Designing a nanobody against an ATPase N-terminal domain

A tyrosine on a loop is the only aromatic residue in this binding site, which is otherwise made mostly of aliphatic side chains and glutamates. The target is the ATPase F1/V1/A1 complex alpha/beta subunit N-terminal domain-containing protein from an Armatimonadota bacterium, possibly just one domain of it.

Target sequence: MVVGKIWRISGPLVIAENMKGAQVYEVVEVGDEALIGEIIGLEGDRAIIQVYEDTGGLTVGEKVVGTGKPLLPY

Starting nanobody sequence: QVQLVESGGGSVQAGGSLRLSCAASGNTFSILAMGWFRQGPGKEREGVASILLSIGKTYYTDSVKGRFTISQDNAKNTIYLQMNSLKPEDTAMYFCAGANNVNVRNLKPEDFAYWGRGTQVTVSS

Co-folded model of the target and the binder:
């Protein structure tokens, strides 16, 4: 289970750090509210996340928790 | 092209239990979440519970927490609502719903695209 932290928030996009082991297309829970997002890119130990819920309440430093599962169940 | 069919409704005395089922069929590939709504006499339709099919995360309205449990089968084509400790105010038509998005925590009908015909639950004292 990957646990990182929000490094930057840009509208619906969140960049998280400390995301070693995370995978592209992995569903993640973003922030203390556990907003649903999806990893769309990886750069080193950082993940680029598209958040599908309102990000207005998020702050830098909140946790990001990987689920190890893609959004579509296949 | 998506069909949702509820079953398991009926009449029960207060304190009793019922289990609702909803089977999804047709073009279900885009369904990312499912949920239960209800509409009581003279009331607007309200959300009861929802589940994200990929990860099993669940959300509940406050009035049913601790009494109702939403779940899914392994094939993820059927969801259930286990209703325990039923009260007369739980009397309603219960609807199964499906969503093409994951934004289902607030249990708003407008976030759901597919709807079943409903199954009646009646709780008598």
């Amino acid at each position: 289970m990957v646990v990182g932290k929000i490094w930057r928030i840009s509208g619906p996009l969140v960049i998280a750090e400390n995301m070693k082991g995370a995978q592209v297309y992995e569903v993640v829970e973003v922030g203390d509210e556990a907003l649903i997002g999806e990893i769309i890119g990886l750069e080193g130990d950082r993940a680029i996340i598209q958040v599908y819920e309102d990000t207005g309440g998020l702050t830098v430093g909140e946790k990001v928790v990987g689920t190890g599962k893609p959004l579509l169940p296949y | 092209q998506v069909q949702l069919v509820e079953s398991g409704g009926g009449s029960v005395q207060a304190g009793g239990s019922l289990r609702l089922s909803c089977a999804a069929s047709g073009n279900t590939f885009s369904i990312l979440a499912m949920g239960w709504f209800r509409q009581g006499p003279g009331k607007e339709r309200e959300g009861v519970a929802s589940i994200l099919l990929s990860i099993g995360k669940t959300y509940y309205t406050d009035s049913v927490k601790g009494r109702f449990t939403i779940s899914q089968d392994n094939a993820k084509n059927t969801i259930y609502l286990q209703m325990n400790s039923l009260k007369p105010e739980d009397t309603a038509m219960y609807f199964c719903a499906g969503a093409n998005n994951v934004n289902v925590r607030n249990l708003k009908p407008e976030d759901f695209a597919y709807w079943g015909r409903g199954t009646q639950v009646t709780v008598s004292s």

Numbering runs sequentially along each chain and follows no antibody scheme. Every structure and outcome here is a computed prediction, and none has been measured.

The nanobody uses all three of its binding loops. In CDR1, L32 rests against target L71 and L72. In CDR2, L52 meets target I36, S54 touches target L71 and hydrogen-bonds to its backbone, I55 lies against target V27, T67 and K69, and K57 forms a salt bridge with target E29. In CDR3, V102 contacts target I36 and Y52, while R105 pairs with target E53 and hydrogen-bonds to the backbone of target E33 and A34. All mutations are in the nanobody, and each design is made from the best design so far and compared with it.

What does V102P do in CDR3?

Result: Predicted binding is about unchanged, and the starting design stays. Proline keeps valine's contacts with target I36 and Y52 and adds L71, with no clear benefit.

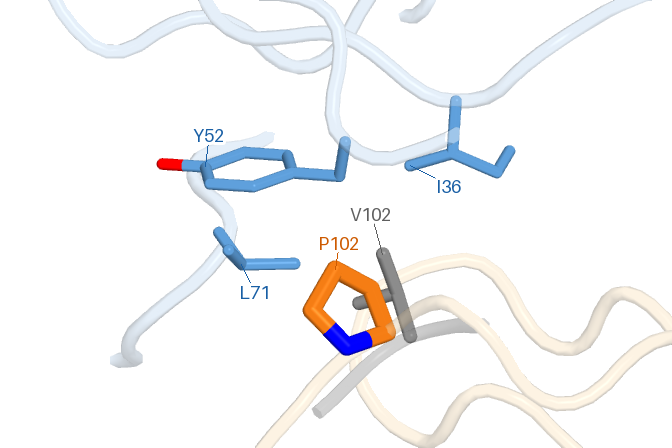
V102P is shown with target I36, Y52 and L71, with the old side chain gray, the new one orange and target residues blue. Here and below, any dashes link polar atoms that lie close in one sampled model; the discussion ignores those that don't recur across predictions.

How does the design fare with I55A in CDR2?

Result: It is far less likely to bind, by the model, which cannot place it reliably. Alanine is probably too short to cover target V27, T67 and K69 as isoleucine does.

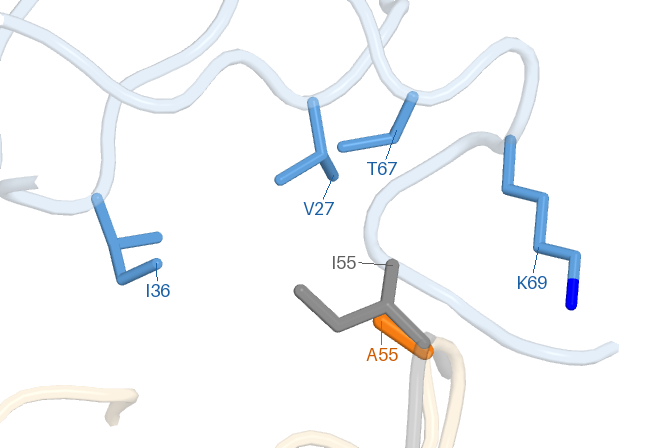
I55A is laid onto the earlier pose beside target V27, I36, T67 and K69.

What about I55V at the same position?

Result: Predicted affinity falls. Valine keeps target V27 but loses T67 and K69, and nanobody L32 loses target L71. Valine is just one carbon smaller and costs less than alanine, which suggests that side-chain reach matters here.

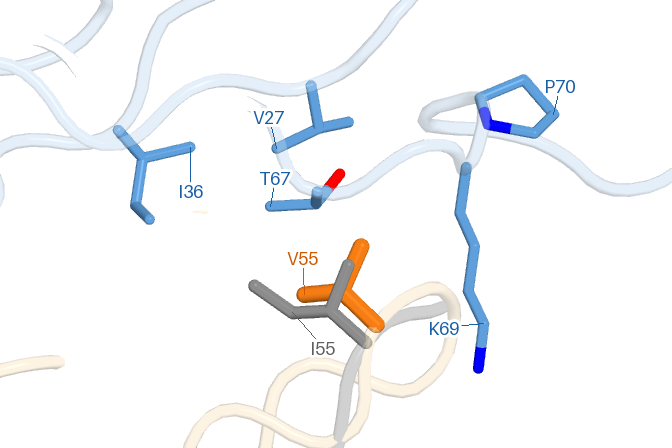
I55V appears with target V27, I36, T67, K69 and P70.

What follows from N103R in CDR3?

Result: Computed binding goes up, and N103R is carried forward. Asparagine only grazes target Y52 and E53, whereas arginine lies against Y52. Its long chain and flat, charged tip are well suited to an aromatic ring, which may explain the gain.

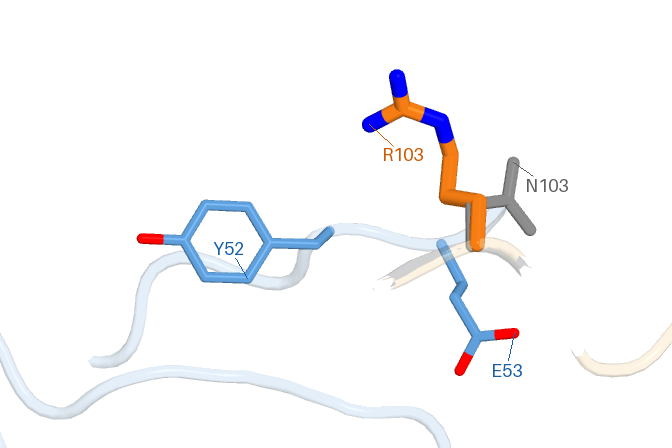
N103R is drawn with target Y52 and E53.

What happens when L32I in CDR1 is combined with K57M in CDR2?

Result: Predicted binding is greatly reduced, and no reliable arrangement emerges. Methionine cannot replace lysine's salt bridge to target E29, while isoleucine changes the shape presented to target L71 and L72. The lost charge is a plausible cause, but this design does not separate the mutations.

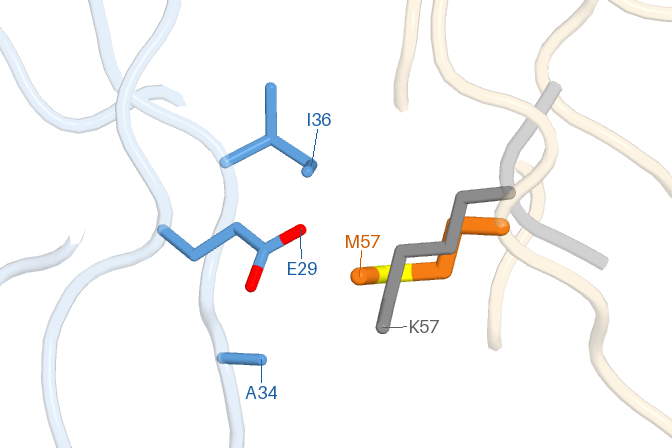
K57M is shown near target E29, A34 and I36.

How does the interface respond to R105G in CDR3?

Result: The modelled interface deteriorates sharply, leaving the nanobody's placement uncertain. Glycine has no side chain to pair with target E53 or reach the backbone of E33 and A34, so the loop probably loses an anchor.

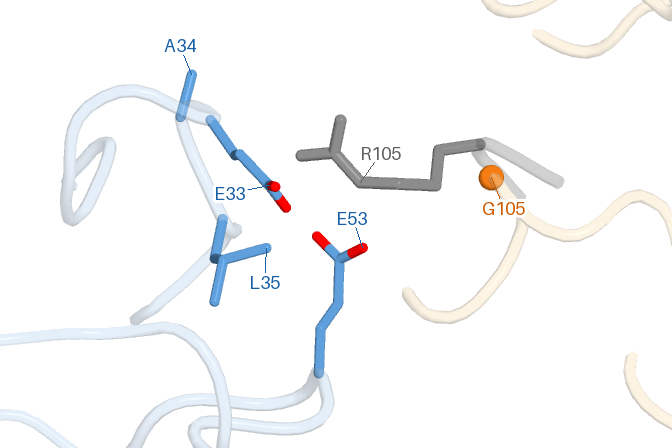
R105G appears with target E33, A34, L35 and E53.

What comes of L52I in CDR2 together with R105K in CDR3?

Result: Computed binding goes far down, with no dependable structure for the complex. Lysine keeps the charge that suits target E53 but lacks arginine's forked hydrogen-bonding tip, and isoleucine moves a branch in the side chain facing target I36. Either change, or both, could be responsible.

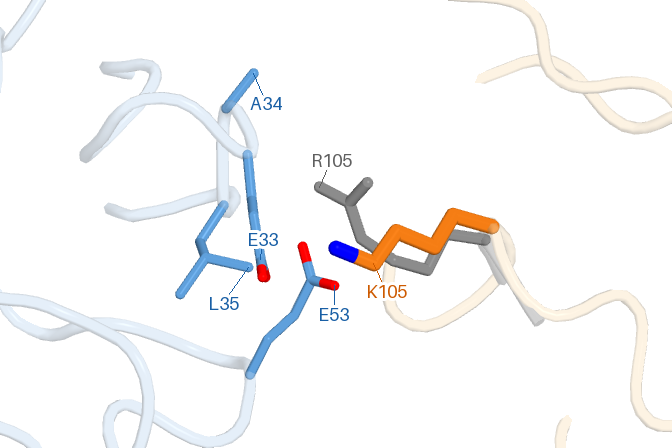
R105K is drawn beside target E33, A34, L35 and E53.

Where does S54V in CDR2 take the design?

Result: Predicted affinity falls steeply. In the best design so far, serine simply touches target L71, while valine touches L71 and L72. These contacts do not explain the loss, though the position may prefer a small polar residue.

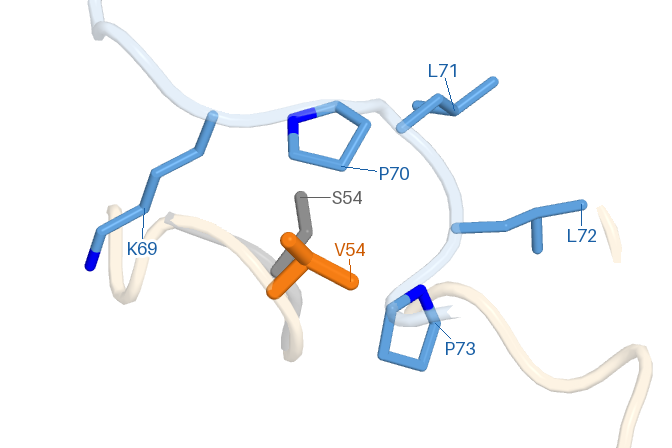
S54V is shown along target K69 to P73.

And if S54N in CDR2 is paired with V102P in CDR3?

Result: The modelled interface improves, and both mutations join N103R in the best design so far. Asparagine trades serine's contact with target L71 for a hydrogen bond to the P70 backbone and contact with P73. Proline touches target I36, Y52 and L71, as valine by now does too. V102P alone made little difference earlier, which points toward asparagine, but that was before N103R, so the credit is uncertain.

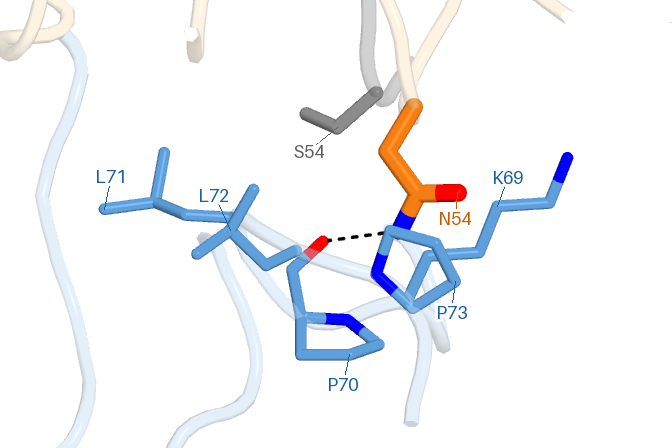
S54N appears beside target K69 to P73.

What is the effect of R103K with R105E, both in CDR3?

Result: By the model, this design is much less likely to bind. Lysine still meets target Y52, but glutamate loses the backbone hydrogen bonds and puts a negative charge beside target E53. Nanobody K57 leaves target E29 for A34 and I36, nanobody Y59 bonds to target E53, and P102 loses target I36. Repulsion probably contributes, although neither mutation is tested alone.

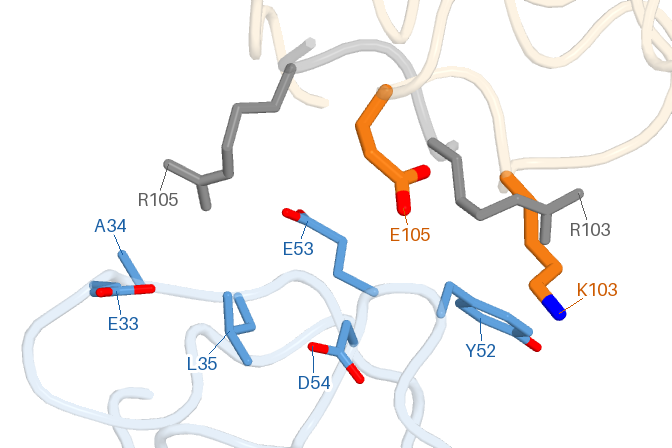
R105E and R103K are drawn with target E33, A34, Y52 and E53.

How does R105P fare?

Result: Predicted binding is strongly reduced. Proline touches target E53 but can supply neither the salt bridge nor the hydrogen bonds to E33 and A34. Target I36 also loses nanobody P102 and gains K57. Contact alone seems insufficient at position 105.

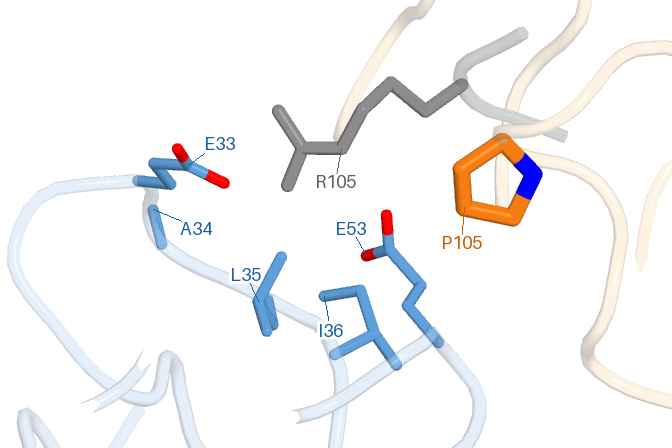
R105P is shown with target E33, A34, I36 and E53.

What does Y59I do in CDR2?

Result: Computed binding drops a long way. Tyrosine only brushes target I36, isoleucine makes no consistent contact, and nanobody K57 gains a hydrogen bond to the target A34 backbone. So small a contact hardly explains the loss, and tyrosine may instead support its own loop.

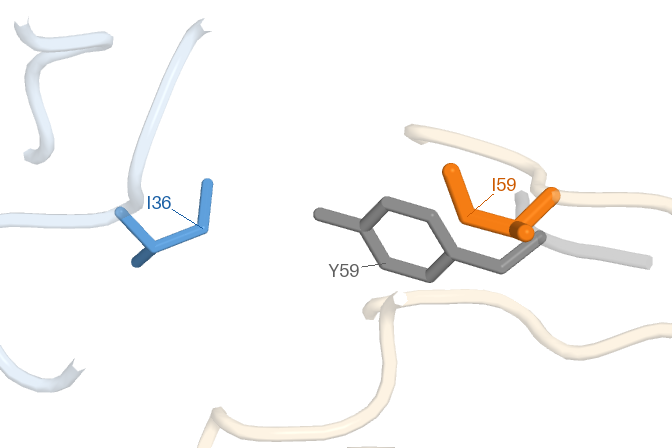
Y59I appears next to target I36.

What happens with P102N in CDR3?

Result: The modelled interface deteriorates severely, and the model settles on no trustworthy placement. A polar amide is probably a poor substitute for proline's ring against the largely nonpolar target I36, Y52 and L71.

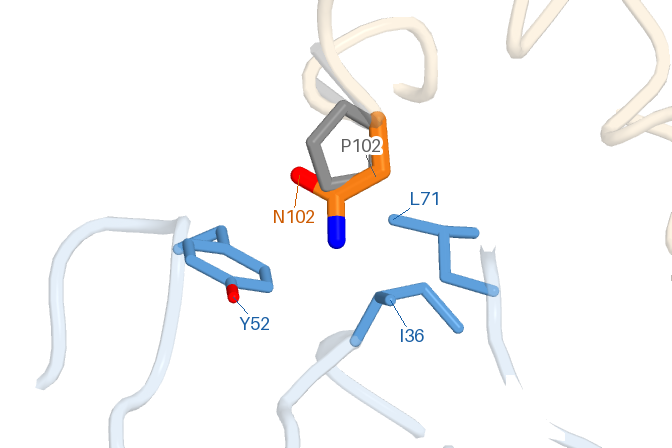
P102N is drawn with target I36, Y52 and L71.

What does R105G do now that S54N, V102P and N103R are present?

Result: Predicted affinity falls, though less drastically than before. Glycine gives up arginine's contacts, K57 loses its salt bridge to target E29 and takes over target I36 from P102, and Y59 touches and hydrogen-bonds to target E53. The mutations gained since may cushion the loss.

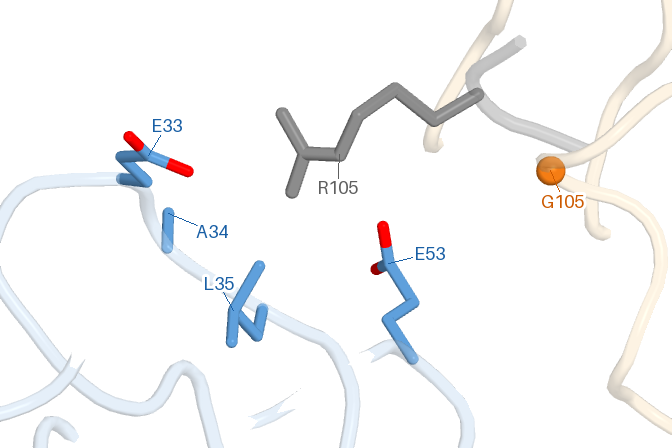
R105G is shown beside target E33, A34, L35 and E53.

How does L32I in CDR1 behave on its own?

Result: Predicted binding is improved, and L32I is kept. Both side chains contact target L71 and L72, so the gain may come from a subtler fit of shape. This casts suspicion on K57M in the earlier pair, although the surrounding design has changed.

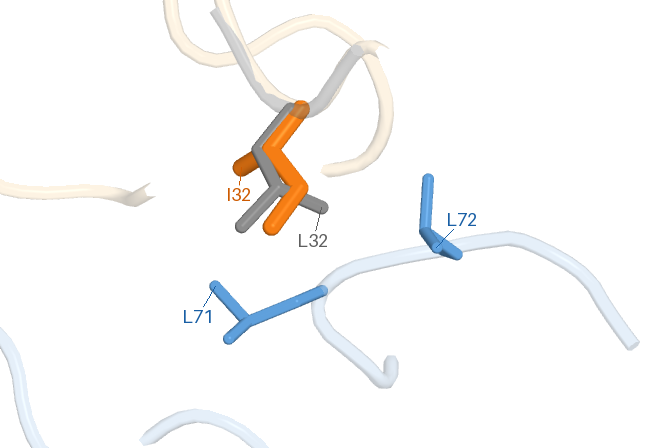
L32I appears with target L71 and L72.

What follows from I31L in CDR1 plus P102L in CDR3?

Result: The model finds binding far less likely. Position 31 only skims target L72 either way. L102 retains target I36, Y52 and L71, but neighboring R103 loses Y52. Leucine may disturb the loop, though its effect is not isolated.

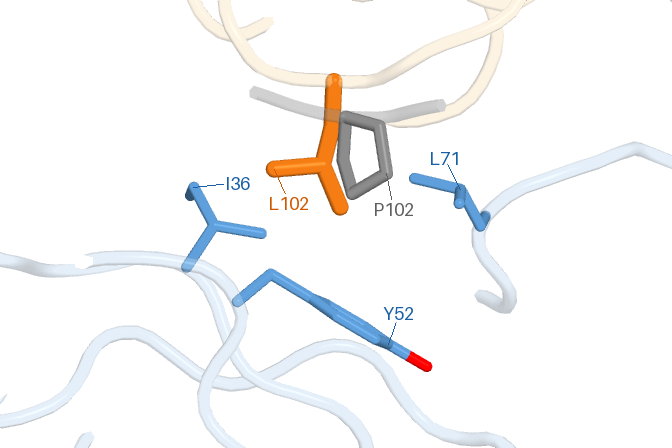
P102L is drawn beside target I36, Y52 and L71.

What about P102Q alone?

Result: Computed binding goes down sharply. Glutamine keeps target Y52 and L71 but loses I36. R103 also comes off target Y52, and R105 loses its backbone hydrogen bonds, while N54 gains target L71. These spreading changes suggest that compact proline helps keep CDR3 in position.

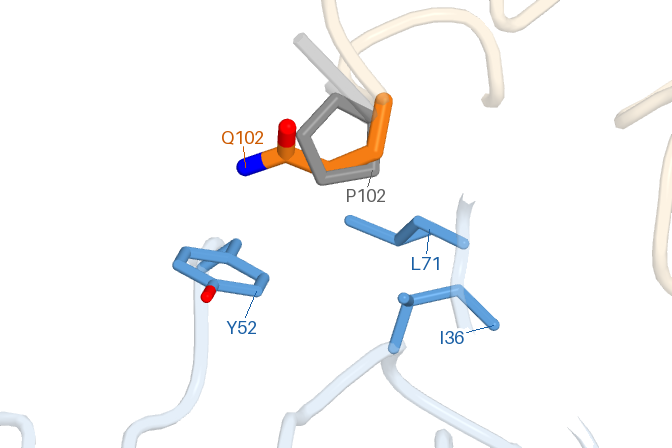
P102Q is shown with target I36, Y52 and L71.

How do N54R in CDR2 and P102I in CDR3 work together?

Result: Predicted affinity falls by a wide margin. Arginine keeps the hydrogen bond to target P70 but leans on P70 instead of P73. Isoleucine retains proline's partners, yet R103 again loses target Y52. Either mutation could carry the cost.

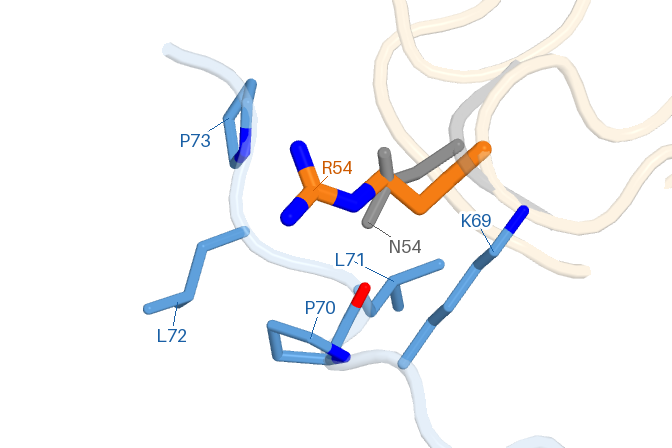
N54R appears along target K69 to P73.

What does N54L do in CDR2?

Result: Predicted binding is greatly reduced. Leucine spreads across target P70, L71, L72 and P73, but the hydrogen bond to the P70 backbone disappears. Broader nonpolar contact apparently does not make up for that polar interaction.

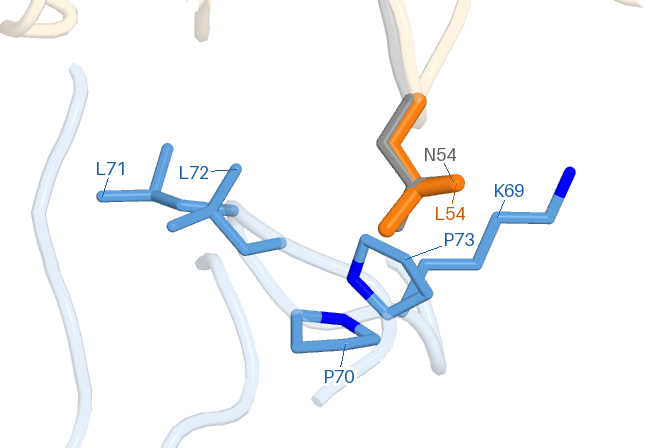
N54L is drawn with target K69 to P73.

The best design overall carries L32I, S54N, V102P and N103R. By the model, it is far more likely to bind than the starting nanobody, and its interface is predicted with confidence.

Final sequence: QVQLVESGGGSVQAGGSLRLSCAASGNTFSIIAMGWFRQGPGKEREGVASILLNIGKTYYTDSVKGRFTISQDNAKNTIYLQMNSLKPEDTAMYFCAGANNPRVRNLKPEDFAYWGRGTQVTVSS

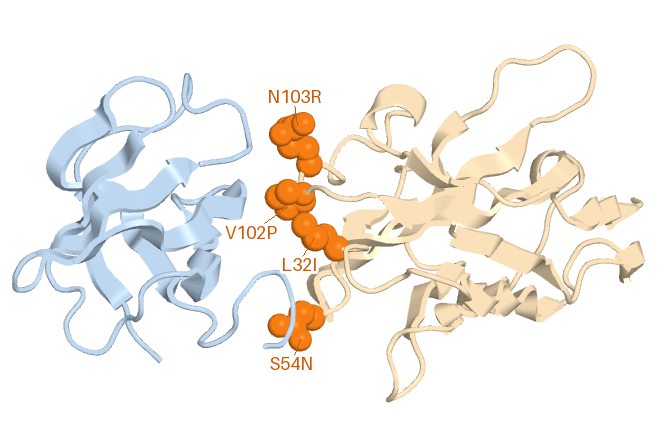
The final complex is shown with the target pale blue, the nanobody pale orange and the mutated side chains as orange spheres.

The predictions favor a binder that combines closely fitted nonpolar side chains with specific polar anchors. Isoleucine suits position 32, against target L71 and L72, and position 55, against target V27 and T67. Position 102 favors a compact proline or valine against target I36, Y52 and L71. Among the polar residues, asparagine at 54 reaches the target P70 backbone, arginine at 103 lies on target Y52, and arginine at 105 engages target E53 and the backbone of E33 and A34. Nanobody Y59 is worth keeping despite its faint contact. So are L52 on target I36 and K57 opposite target E29, although these were changed only alongside other mutations.

The predictions disfavor shortening position 55, placing valine or leucine at 54, putting larger or polar residues at 102, and replacing arginine at 105. On this target, touching more residues does not by itself raise predicted affinity.